The binder, an antibody Fv, covered a largely helical surface on a nuclear transport factor 2 family protein from Marinicella, reaching onto neighbouring loops and strands. Structures and outcomes alike were computed, so every statement about binding is a prediction from a model and not a measurement.

Target sequence, possibly one domain of the protein: MHTTDVAQKYFDLSNQAELATIADLIHPQATYSSDNTGLYYGRKSIMQMMQQFFALHQSLHWHIDSLKQLSDHIVEIEFTCKYITADDQGSRQGIERIVAVDGQIRHIEVQAINS

Starting Fv, numbered sequentially along each chain: VH: QVQLVQSGAEVKKPGSSVKVSCKASGYNSNHHAIHWVRQAPGQGLEWIGYIFLRDGETEYNQKFKDKATITADESTNTAYMELSSLRSEDTAVYYCARTDYGDAYWGQGTLVTVSS VL: DIQMTQSPSTLSASVGDRVTITCSASSSIRSLHWYQQKPGKAPKLLIYTTSNLQSGVPARFSGSGSGTEFTLTISSLQPDDFATYYCHQHNSVPWTFGQGTKVEVK

Predicted complex (target, then binder):
Amino acid sequence: MHTTDVAQKYFDLSNQAELATIADLIHPQATYSSDNTGLYYGRKSIMQMMQQFFALHQSLHWHIDSLKQLSDHIVEIEFTCKYITADDQGSRQGIERIVAVDGQIRHIEVQAINS
Amino acid sequence: QVQLVQSGAEVKKPGSSVKVSCKASGYNSNHHAIHWVRQAPGQGLEWIGYIFLRDGETEYNQKFKDKATITADESTNTAYMELSSLRSEDTAVYYCARTDYGDAYWGQGTLVTVSS
Amino acid sequence: DIQMTQSPSTLSASVGDRVTITCSASSSIRSLHWYQQKPGKAPKLLIYTTSNLQSGVPARFSGSGSGTEFTLTISSLQPDDFATYYCHQHNSVPWTFGQGTKVEVK
Repeated sequence: MHTTDVAQKYFDLSNQAELATIADLIHPQATYSSDNTGLYYGRKSIMQMMQQFFALHQSLHWHIDSLKQLSDHIVEIEFTCKYITADDQGSRQGIERIVAVDGQIRHIEVQAINS
Repeated sequence: QVQLVQSGAEVKKPGSSVKVSCKASGYNSNHHAIHWVRQAPGQGLEWIGYIFLRDGETEYNQKFKDKATITADESTNTAYMELSSLRSEDTAVYYCARTDYGDAYWGQGTLVTVSS
Repeated sequence: DIQMTQSPSTLSASVGDRVTITCSASSSIRSLHWYQQKPGKAPKLLIYTTSNLQSGVPARFSGSGSGTEFTLTISSLQPDDFATYYCHQHNSVPWTFGQGTKVEVK
């Protein structure tokens, strides 16, 4: 699976909150770094964070504004995320870099724009 | 063609244990988790947990944490589920399944009957 | 835990009828899946992520909904459609199923 296809599948699954299938994309020793949620090592830890994060939101939708292959294994995504929580709703922009090898994600980096 | 083949039916006495197997074949990648699901007679479906065959990582439904132990043998592409301290309420068909976005593959089911 | 409640539990219908099955989630979810199960067989995926038909599933099946309320519709019931139907969510661990809806001959 091409690295850009992995990134596209990851965003599609995230928009449907398909955590079981997202787990299948994540390498067991993957790392995750986010300005918003922190640093995580390992698939289990990442999936626990994602479940907690999704549970805080009534609605989440990531729109891909730009998708650029930086190298054979690295894709950079500019996104706009629209969200609704119990107390708030809004939109935020970010940059995500996904490192994938052999169809599995090894690292996800999320960087907030405008903060 | 992904195919999941389970071990045969078991009849067990209360207090004993049983180990059900699920062999995956026809698959070129072992990245997908194998899930265990049970169905008691006349009842719906309950998710028990999953295991990744490649690395042995598990996740359990908290309801079954003390009942089920899920293991794997990567060399034979086989997942196992052991049920301990069997009671009559554990009588059910136990399925293994592999799901992906838009695809689902289920084993044929293993009937476990717990009776005195 | 997200509980999935199906309605009705049993539905008597005739060939040609329009059948609607409802699945209610105890809290908001983004999508769910529908399975068909016949006696002695494993469940079969019909619809994934709310409204997408699995390959080989007849067009008379459709799914819709959002938030806490979802529906499975069979536009014109066929003899092969007498079965039990389950909704299923992957949004939150534990993954949960509805209790099932049996569609039987009137």

The heavy chain lay against target Asp24, Arg43 and Lys44 and reached Lys9 and Gln104. The light chain covered the target from Gln16 to Ala20, along with Gln51.

The first variant, heavy F52Y with light S92T, had lower predicted affinity than the starting design. In CDR-H2, Phe52 had packed against target Ala23, Asp24 and Arg43. Tyrosine added a hydrogen bond to Asp24 but gave up Ala23. In CDR-L3, Thr92 rested against target Gln51 without the hydrogen bond that serine had made. Either mutation could have been responsible.

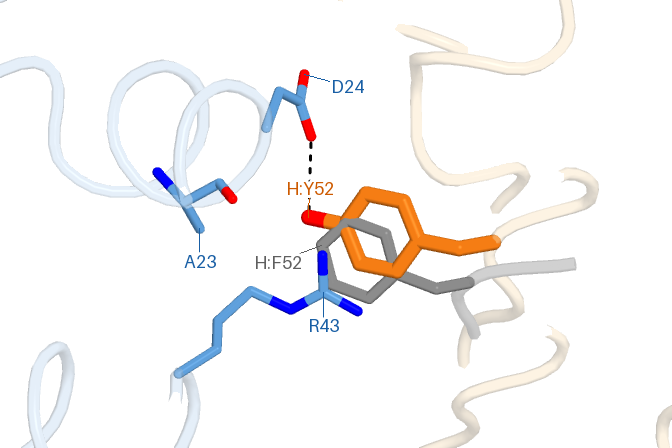
Heavy F52Y beside target Ala23, Asp24 and Arg43, with the old side chain gray, the new one orange and target residues blue. Throughout, dashed lines are the polar contacts of just the one model drawn; a bond that most other predictions lack is treated as absent in the text.

Heavy H32Y together with heavy F52Y was predicted to be deleterious. His32 of CDR-H1 had packed on target Asp24, which the larger tyrosine only grazed. Tyr52 again bonded to Asp24, while the backbone of heavy Ala33 lost its bond to that residue. The new hydroxyl may simply have traded one interaction for another.

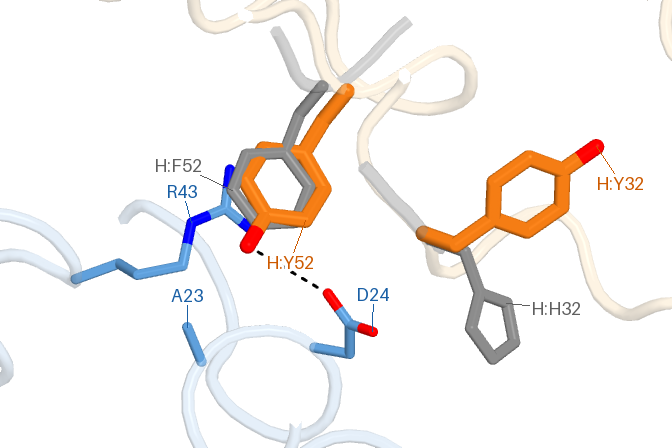
Heavy F52Y and H32Y near target Ala23, Asp24 and Arg43.

Light H90T and V93I, both in CDR-L3, gave a better predicted binder. Thr90 kept the histidine's hydrogen bond to target Glu18, though not its backbone bond to Leu19 or its packing on Ala20. Ile93 kept the backbone bond to target Gln51 but packed less against it. These contacts did not explain the gain. The pair became the best design so far.

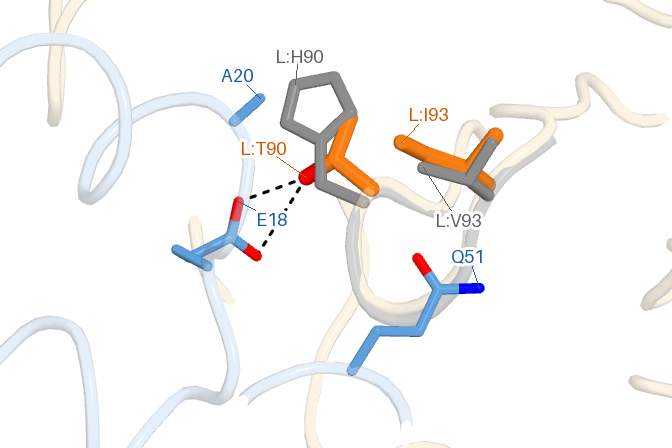
Light H90T and V93I with target Glu18, Ala20 and Gln51.

Predicted affinity fell when heavy F52Y was combined with light N91Q, and the variant was set aside. Tyr52 once more gained a bond to target Asp24 and lost Ala23, while heavy His32 and Ala33 lost their contacts with Asp24. In CDR-L3, Asn91 had bonded to the backbone of target Ala17, whereas glutamine only brushed the surface.

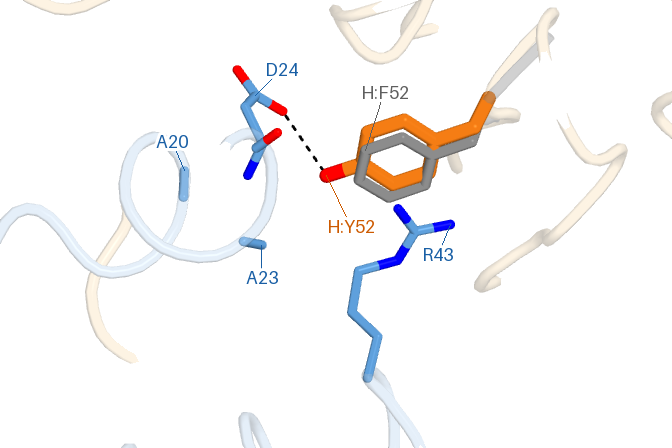
Heavy F52Y with target Ala20, Ala23, Asp24 and Arg43.

Heavy A33W with heavy F52A was predicted to be strongly deleterious. The complex could not be modelled with confidence, so its contacts were unknown. The mutations put a bulky ring where a small residue's backbone had bonded to target Asp24, and removed the ring that had covered Ala23, Asp24 and Arg43. Crowding, lost packing or both were plausible causes.

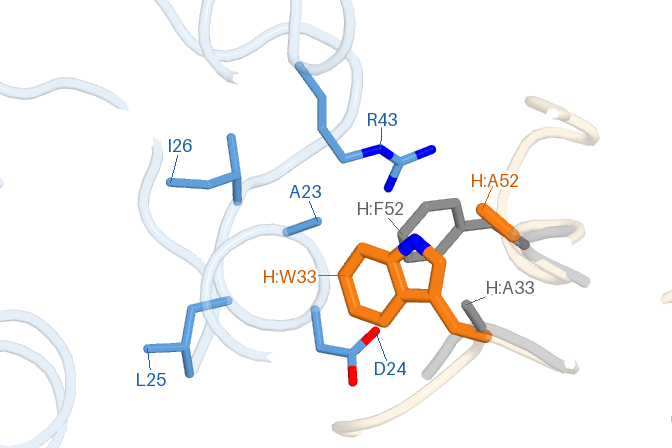
Heavy A33W and F52A laid onto the earlier design's pose, near target Ala23, Asp24 and Arg43.

Heavy R54Q alone was predicted to be neutral. In the best design so far, this CDR-H2 arginine made only glancing contact with target His27 and Gln104. Glutamine formed a hydrogen bond to Gln104, but an exposed bond competes with water and may be worth little. Arginine stayed in place.

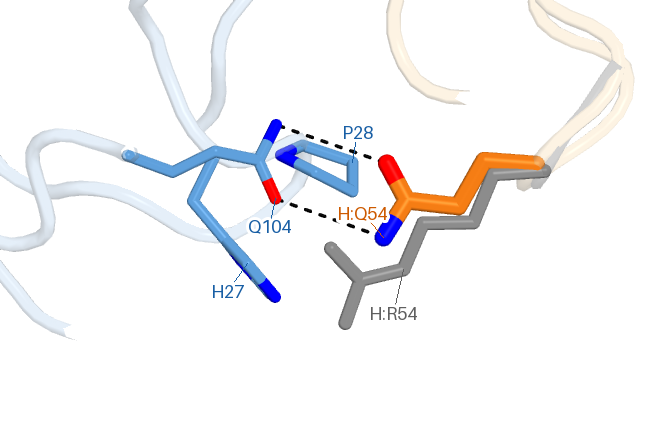
Heavy R54Q beside target His27, Pro28 and Gln104.

Heavy F52I and E59G made a far poorer predicted binder, for which no reliable placement on the target emerged. Isoleucine is hydrophobic but lacks the flat face that Phe52 had laid against target Ala23, Asp24 and Arg43. Glycine removed the carboxylate with which Glu59, also in CDR-H2, had paired with target Lys44. The two effects could not be separated.

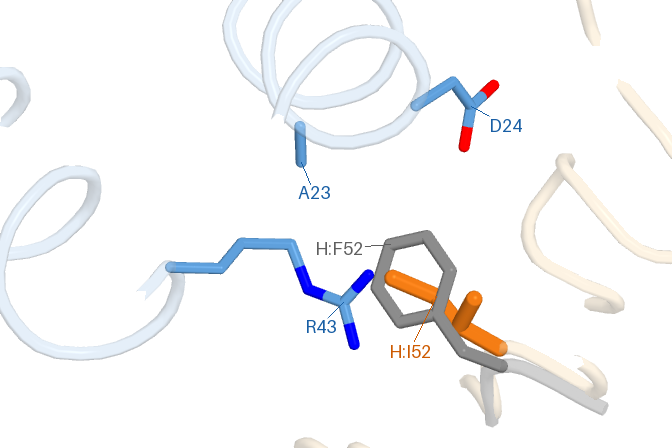
Heavy F52I laid onto the earlier design's pose, with target Ala23, Asp24 and Arg43.

In CDR-L1, light S28Y with R30T lowered predicted affinity. Tyr28 packed on target Gln58, which serine had scarcely reached. However, Arg30 had lain against target Gln16, Ala17 and Leu60, and the short threonine only skimmed Gln16 and Ala17. Light Ser31 also lost its bond to target Glu18. The added packing apparently did not make up for these losses.

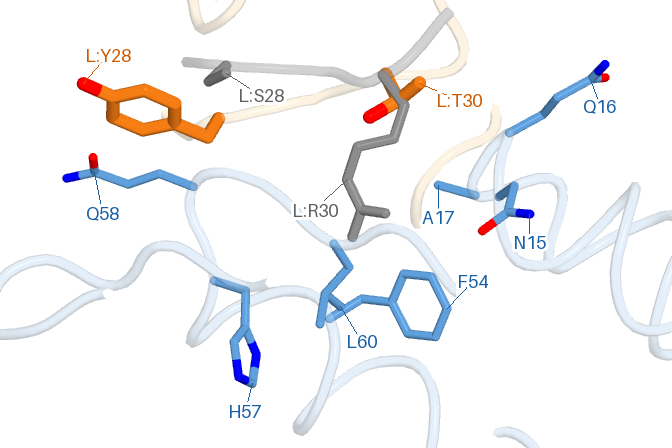
Light R30T and S28Y with target Gln16, Ala17, Gln58 and Leu60.

Light N91Q by itself was predicted to be beneficial. Glutamine gave up the hydrogen bond to the target Ala17 backbone but still packed on that residue. Next door, light Thr90 gained a backbone bond to target Leu19 and packing on Ala20, and heavy His31 bonded to target Gln104. The longer side chain may have let the loop settle more favorably. This became the best design so far, and it pointed to heavy F52Y as the liability when the two had been combined.

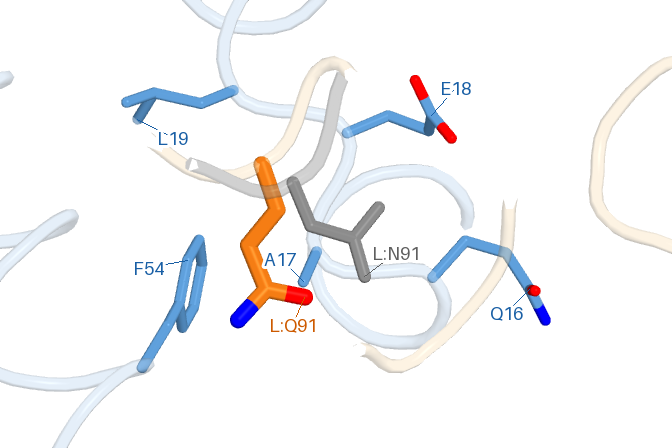
Light N91Q beside target Gln16, Ala17, Glu18, Leu19 and Phe54.

Light Q91L with I93N was a poorer predicted binder. Leu91 packed on target Leu19 and Ala55 instead of Ala17, and Asn93 lost the backbone bond to target Gln51. Farther away, the salt bridge between heavy Asp100 and target Lys9 disappeared. Valine and isoleucine, both branched at the beta carbon, may have held the backbone at position 93 in a shape that asparagine did not.

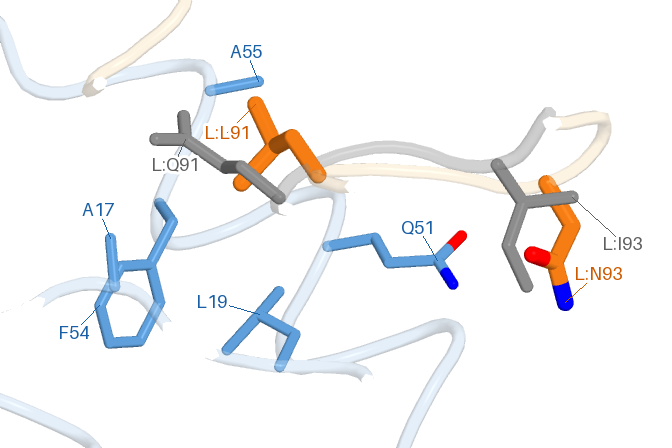
Light Q91L and I93N with target Ala17, Leu19, Gln51, Phe54 and Ala55.

Predicted affinity was far lower with light S31L and T90V, and the model found no trustworthy complex. Ser31 of CDR-L1 had bonded to target Glu18 and the backbone of Gln16, and Thr90 had also bonded to Glu18. Both hydroxyls were replaced by hydrocarbon, which would probably leave the glutamate's charge poorly satisfied in the interface.

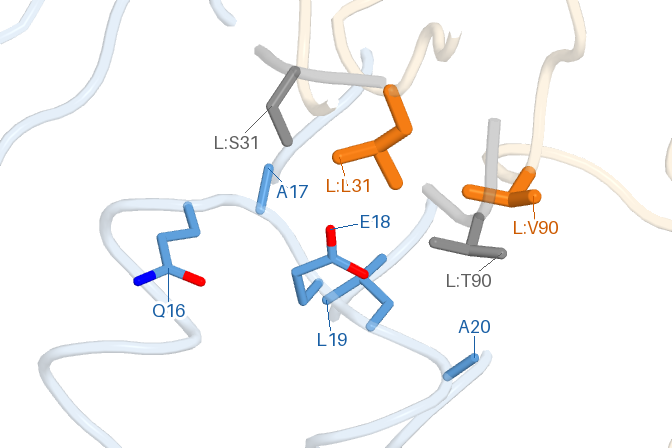
Light T90V and S31L around target Gln16, Ala17, Glu18, Leu19 and Ala20.

Heavy H32D and D100Y were predicted to be highly deleterious. Asp32 placed a negative charge close to target Asp24. In CDR-H3, Tyr100 found no stable partner, whereas aspartate had formed a salt bridge with target Lys9. The variant thus added a likely repulsion and removed an attraction.

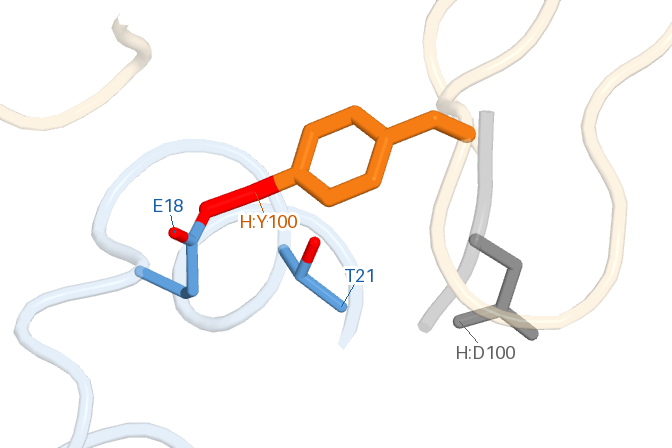
Heavy D100Y near target Glu18 and Thr21, with the old binder laid onto the new pose.

Light S92T, tested alone, reduced predicted affinity. Serine had both packed on target Gln51 and hydrogen-bonded to it, but threonine kept only the packing, as it had when paired with heavy F52Y. Its extra methyl group probably hindered the hydroxyl from pointing toward the amide.

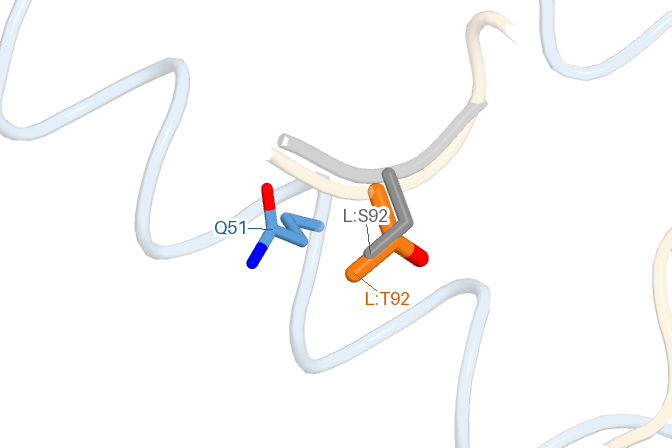
Light S92T beside target Gln51.

Heavy E57G with light S28M gave much lower predicted affinity. Glu57 of CDR-H2 had packed on target Arg43 and Lys44 and formed a salt bridge with Arg43. Glycine did neither, and the backbone bond from heavy Thr58 to Lys44 went too. Met28 packed on target Gln58, but as with tyrosine, that contact brought no net predicted gain.

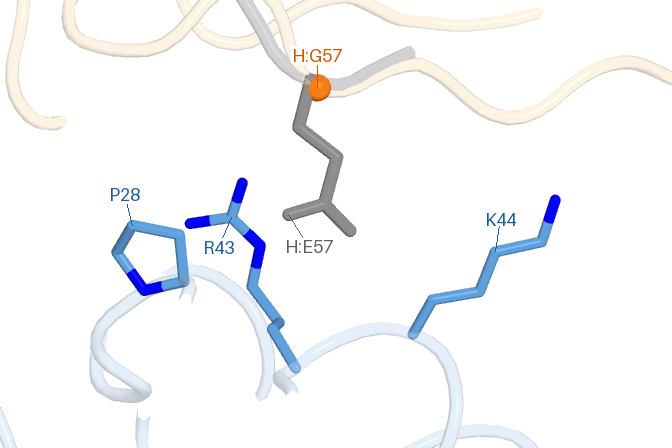
Heavy E57G with target Pro28, Arg43 and Lys44.

Heavy R54Q with light R30I raised predicted affinity. Arg54 had by then no consistent target contact, and glutamine just brushed target Pro28 and Gln104. Ile30 gave up arginine's bonds to the backbone of target Asn15 and Leu60 but packed on Gln16, Ala17 and Ser59, a patch that threonine had hardly covered. Since R54Q had been neutral earlier, isoleucine was the likelier contributor, although it was not tested alone. Both mutations were carried into the best design so far.

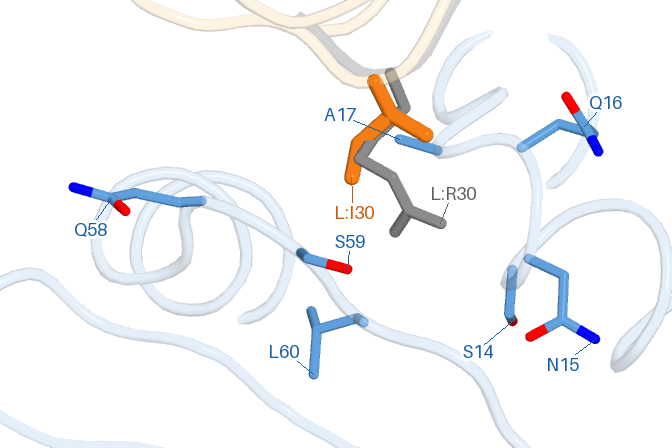
Light R30I with target Asn15, Gln16, Ala17, Ser59 and Leu60.

Heavy E57P with light T90S was a much poorer predicted binder. Proline lost the salt bridge to target Arg43, and heavy Thr58 again let go of Lys44. Ser90 still bonded to target Glu18 but lost threonine's backbone bond to Leu19 and its packing on Ala20. Both chains had therefore shed contacts.

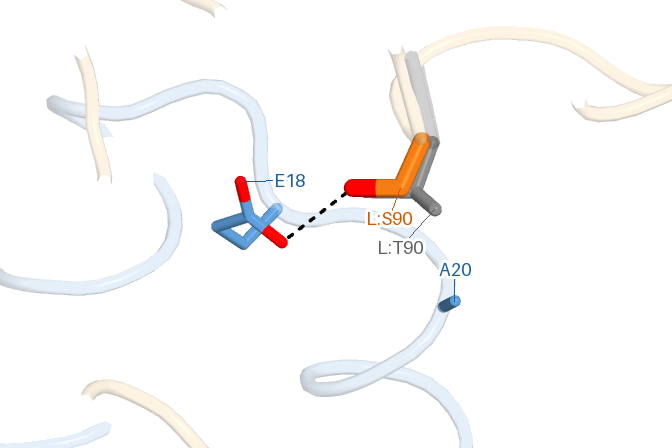
Light T90S beside target Glu18 and Ala20.

Heavy D55W and light W95M sharply lowered predicted affinity. In CDR-H2, Trp55 packed on target Pro28 and Gln104 but could not reproduce the aspartate's salt bridge with Arg43. In CDR-L3, Met95 still touched target Ala20, yet light Thr90 lost its backbone bond to Leu19. The missing charge may have mattered, as may the loss of a ring that usually supports the junction of the two chains.

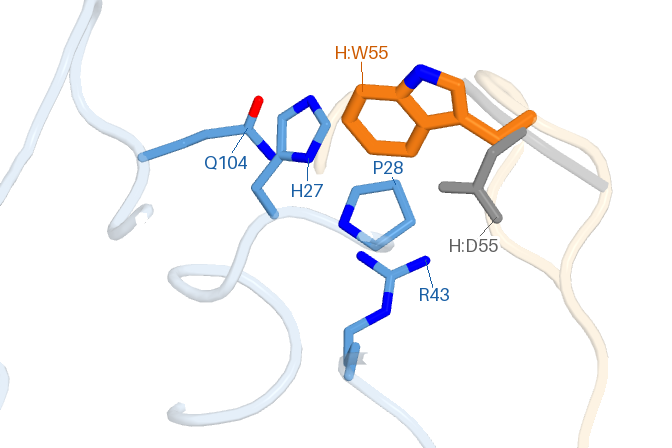
Heavy D55W with target His27, Pro28, Arg43 and Gln104.

Heavy E57M with light S92G was predicted to be markedly deleterious. Methionine packed on target Arg43 and Lys44 but made no salt bridge, and the bond from heavy Thr58 to Lys44 was again lost. Gly92 had no hydroxyl to offer target Gln51. Every replacement of Glu57 had fared badly, suggesting a need for its charge, though each came with a second mutation.

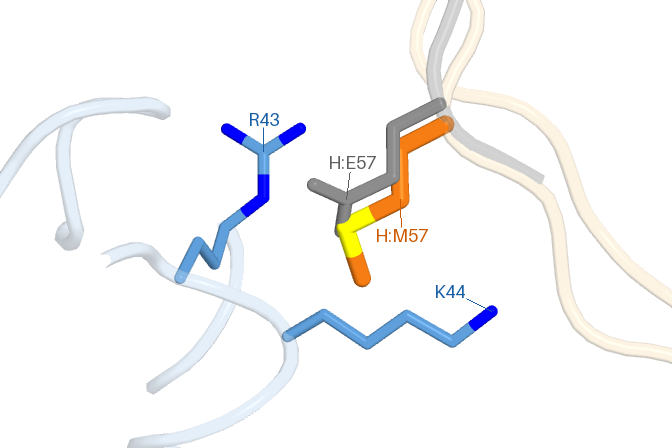
Heavy E57M beside target Arg43 and Lys44.

The best design overall carried heavy R54Q and light R30I, H90T, N91Q and V93I. Its interface was modelled with confidence, and its predicted affinity was far higher than at the start.

Final Fv: VH: QVQLVQSGAEVKKPGSSVKVSCKASGYNSNHHAIHWVRQAPGQGLEWIGYIFLQDGETEYNQKFKDKATITADESTNTAYMELSSLRSEDTAVYYCARTDYGDAYWGQGTLVTVSS VL: DIQMTQSPSTLSASVGDRVTITCSASSSIISLHWYQQKPGKAPKLLIYTTSNLQSGVPARFSGSGSGTEFTLTISSLQPDDFATYYCHQTQSIPWTFGQGTKVEVK

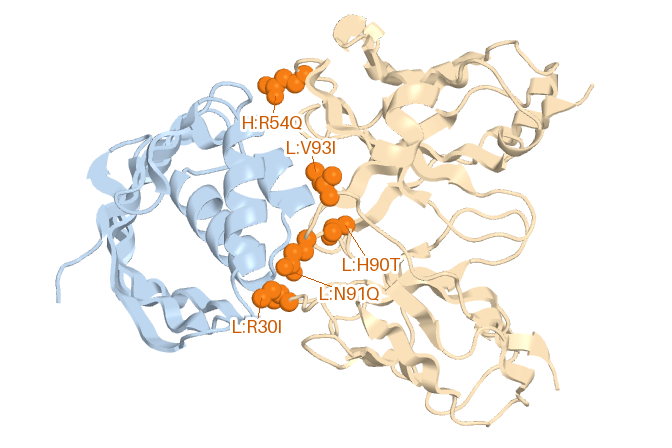
The whole final complex, with the target pale blue, the binder pale orange and side chains that differ from the start as orange spheres.

For this target, the predictions favored acidic side chains facing its basic residues: heavy Asp55 and Glu57 at Arg43, heavy Glu59 at Lys44, and heavy Asp100 at Lys9. Around target Ala23 and Asp24, they favored phenylalanine at heavy 52, with histidine at 32 and a small residue at 33. On the light chain, they favored polar partners for target Gln16 and Glu18 in Ser31 and Thr90, isoleucine at 30 and glutamine at 91 against Ala17, tryptophan at 95 against Ala20, and Ser92 and Ile93 at Gln51. Heavy 54 accepted either arginine or glutamine.

The predictions argued against removing those acids, placing negative charge beside target Asp24, making Glu18's partners hydrophobic, or adding even a hydroxyl to heavy Phe52 or a methyl to light Ser92. Only those last two cautions rested on comparisons that isolated the mutation, while the others were inferred from paired changes.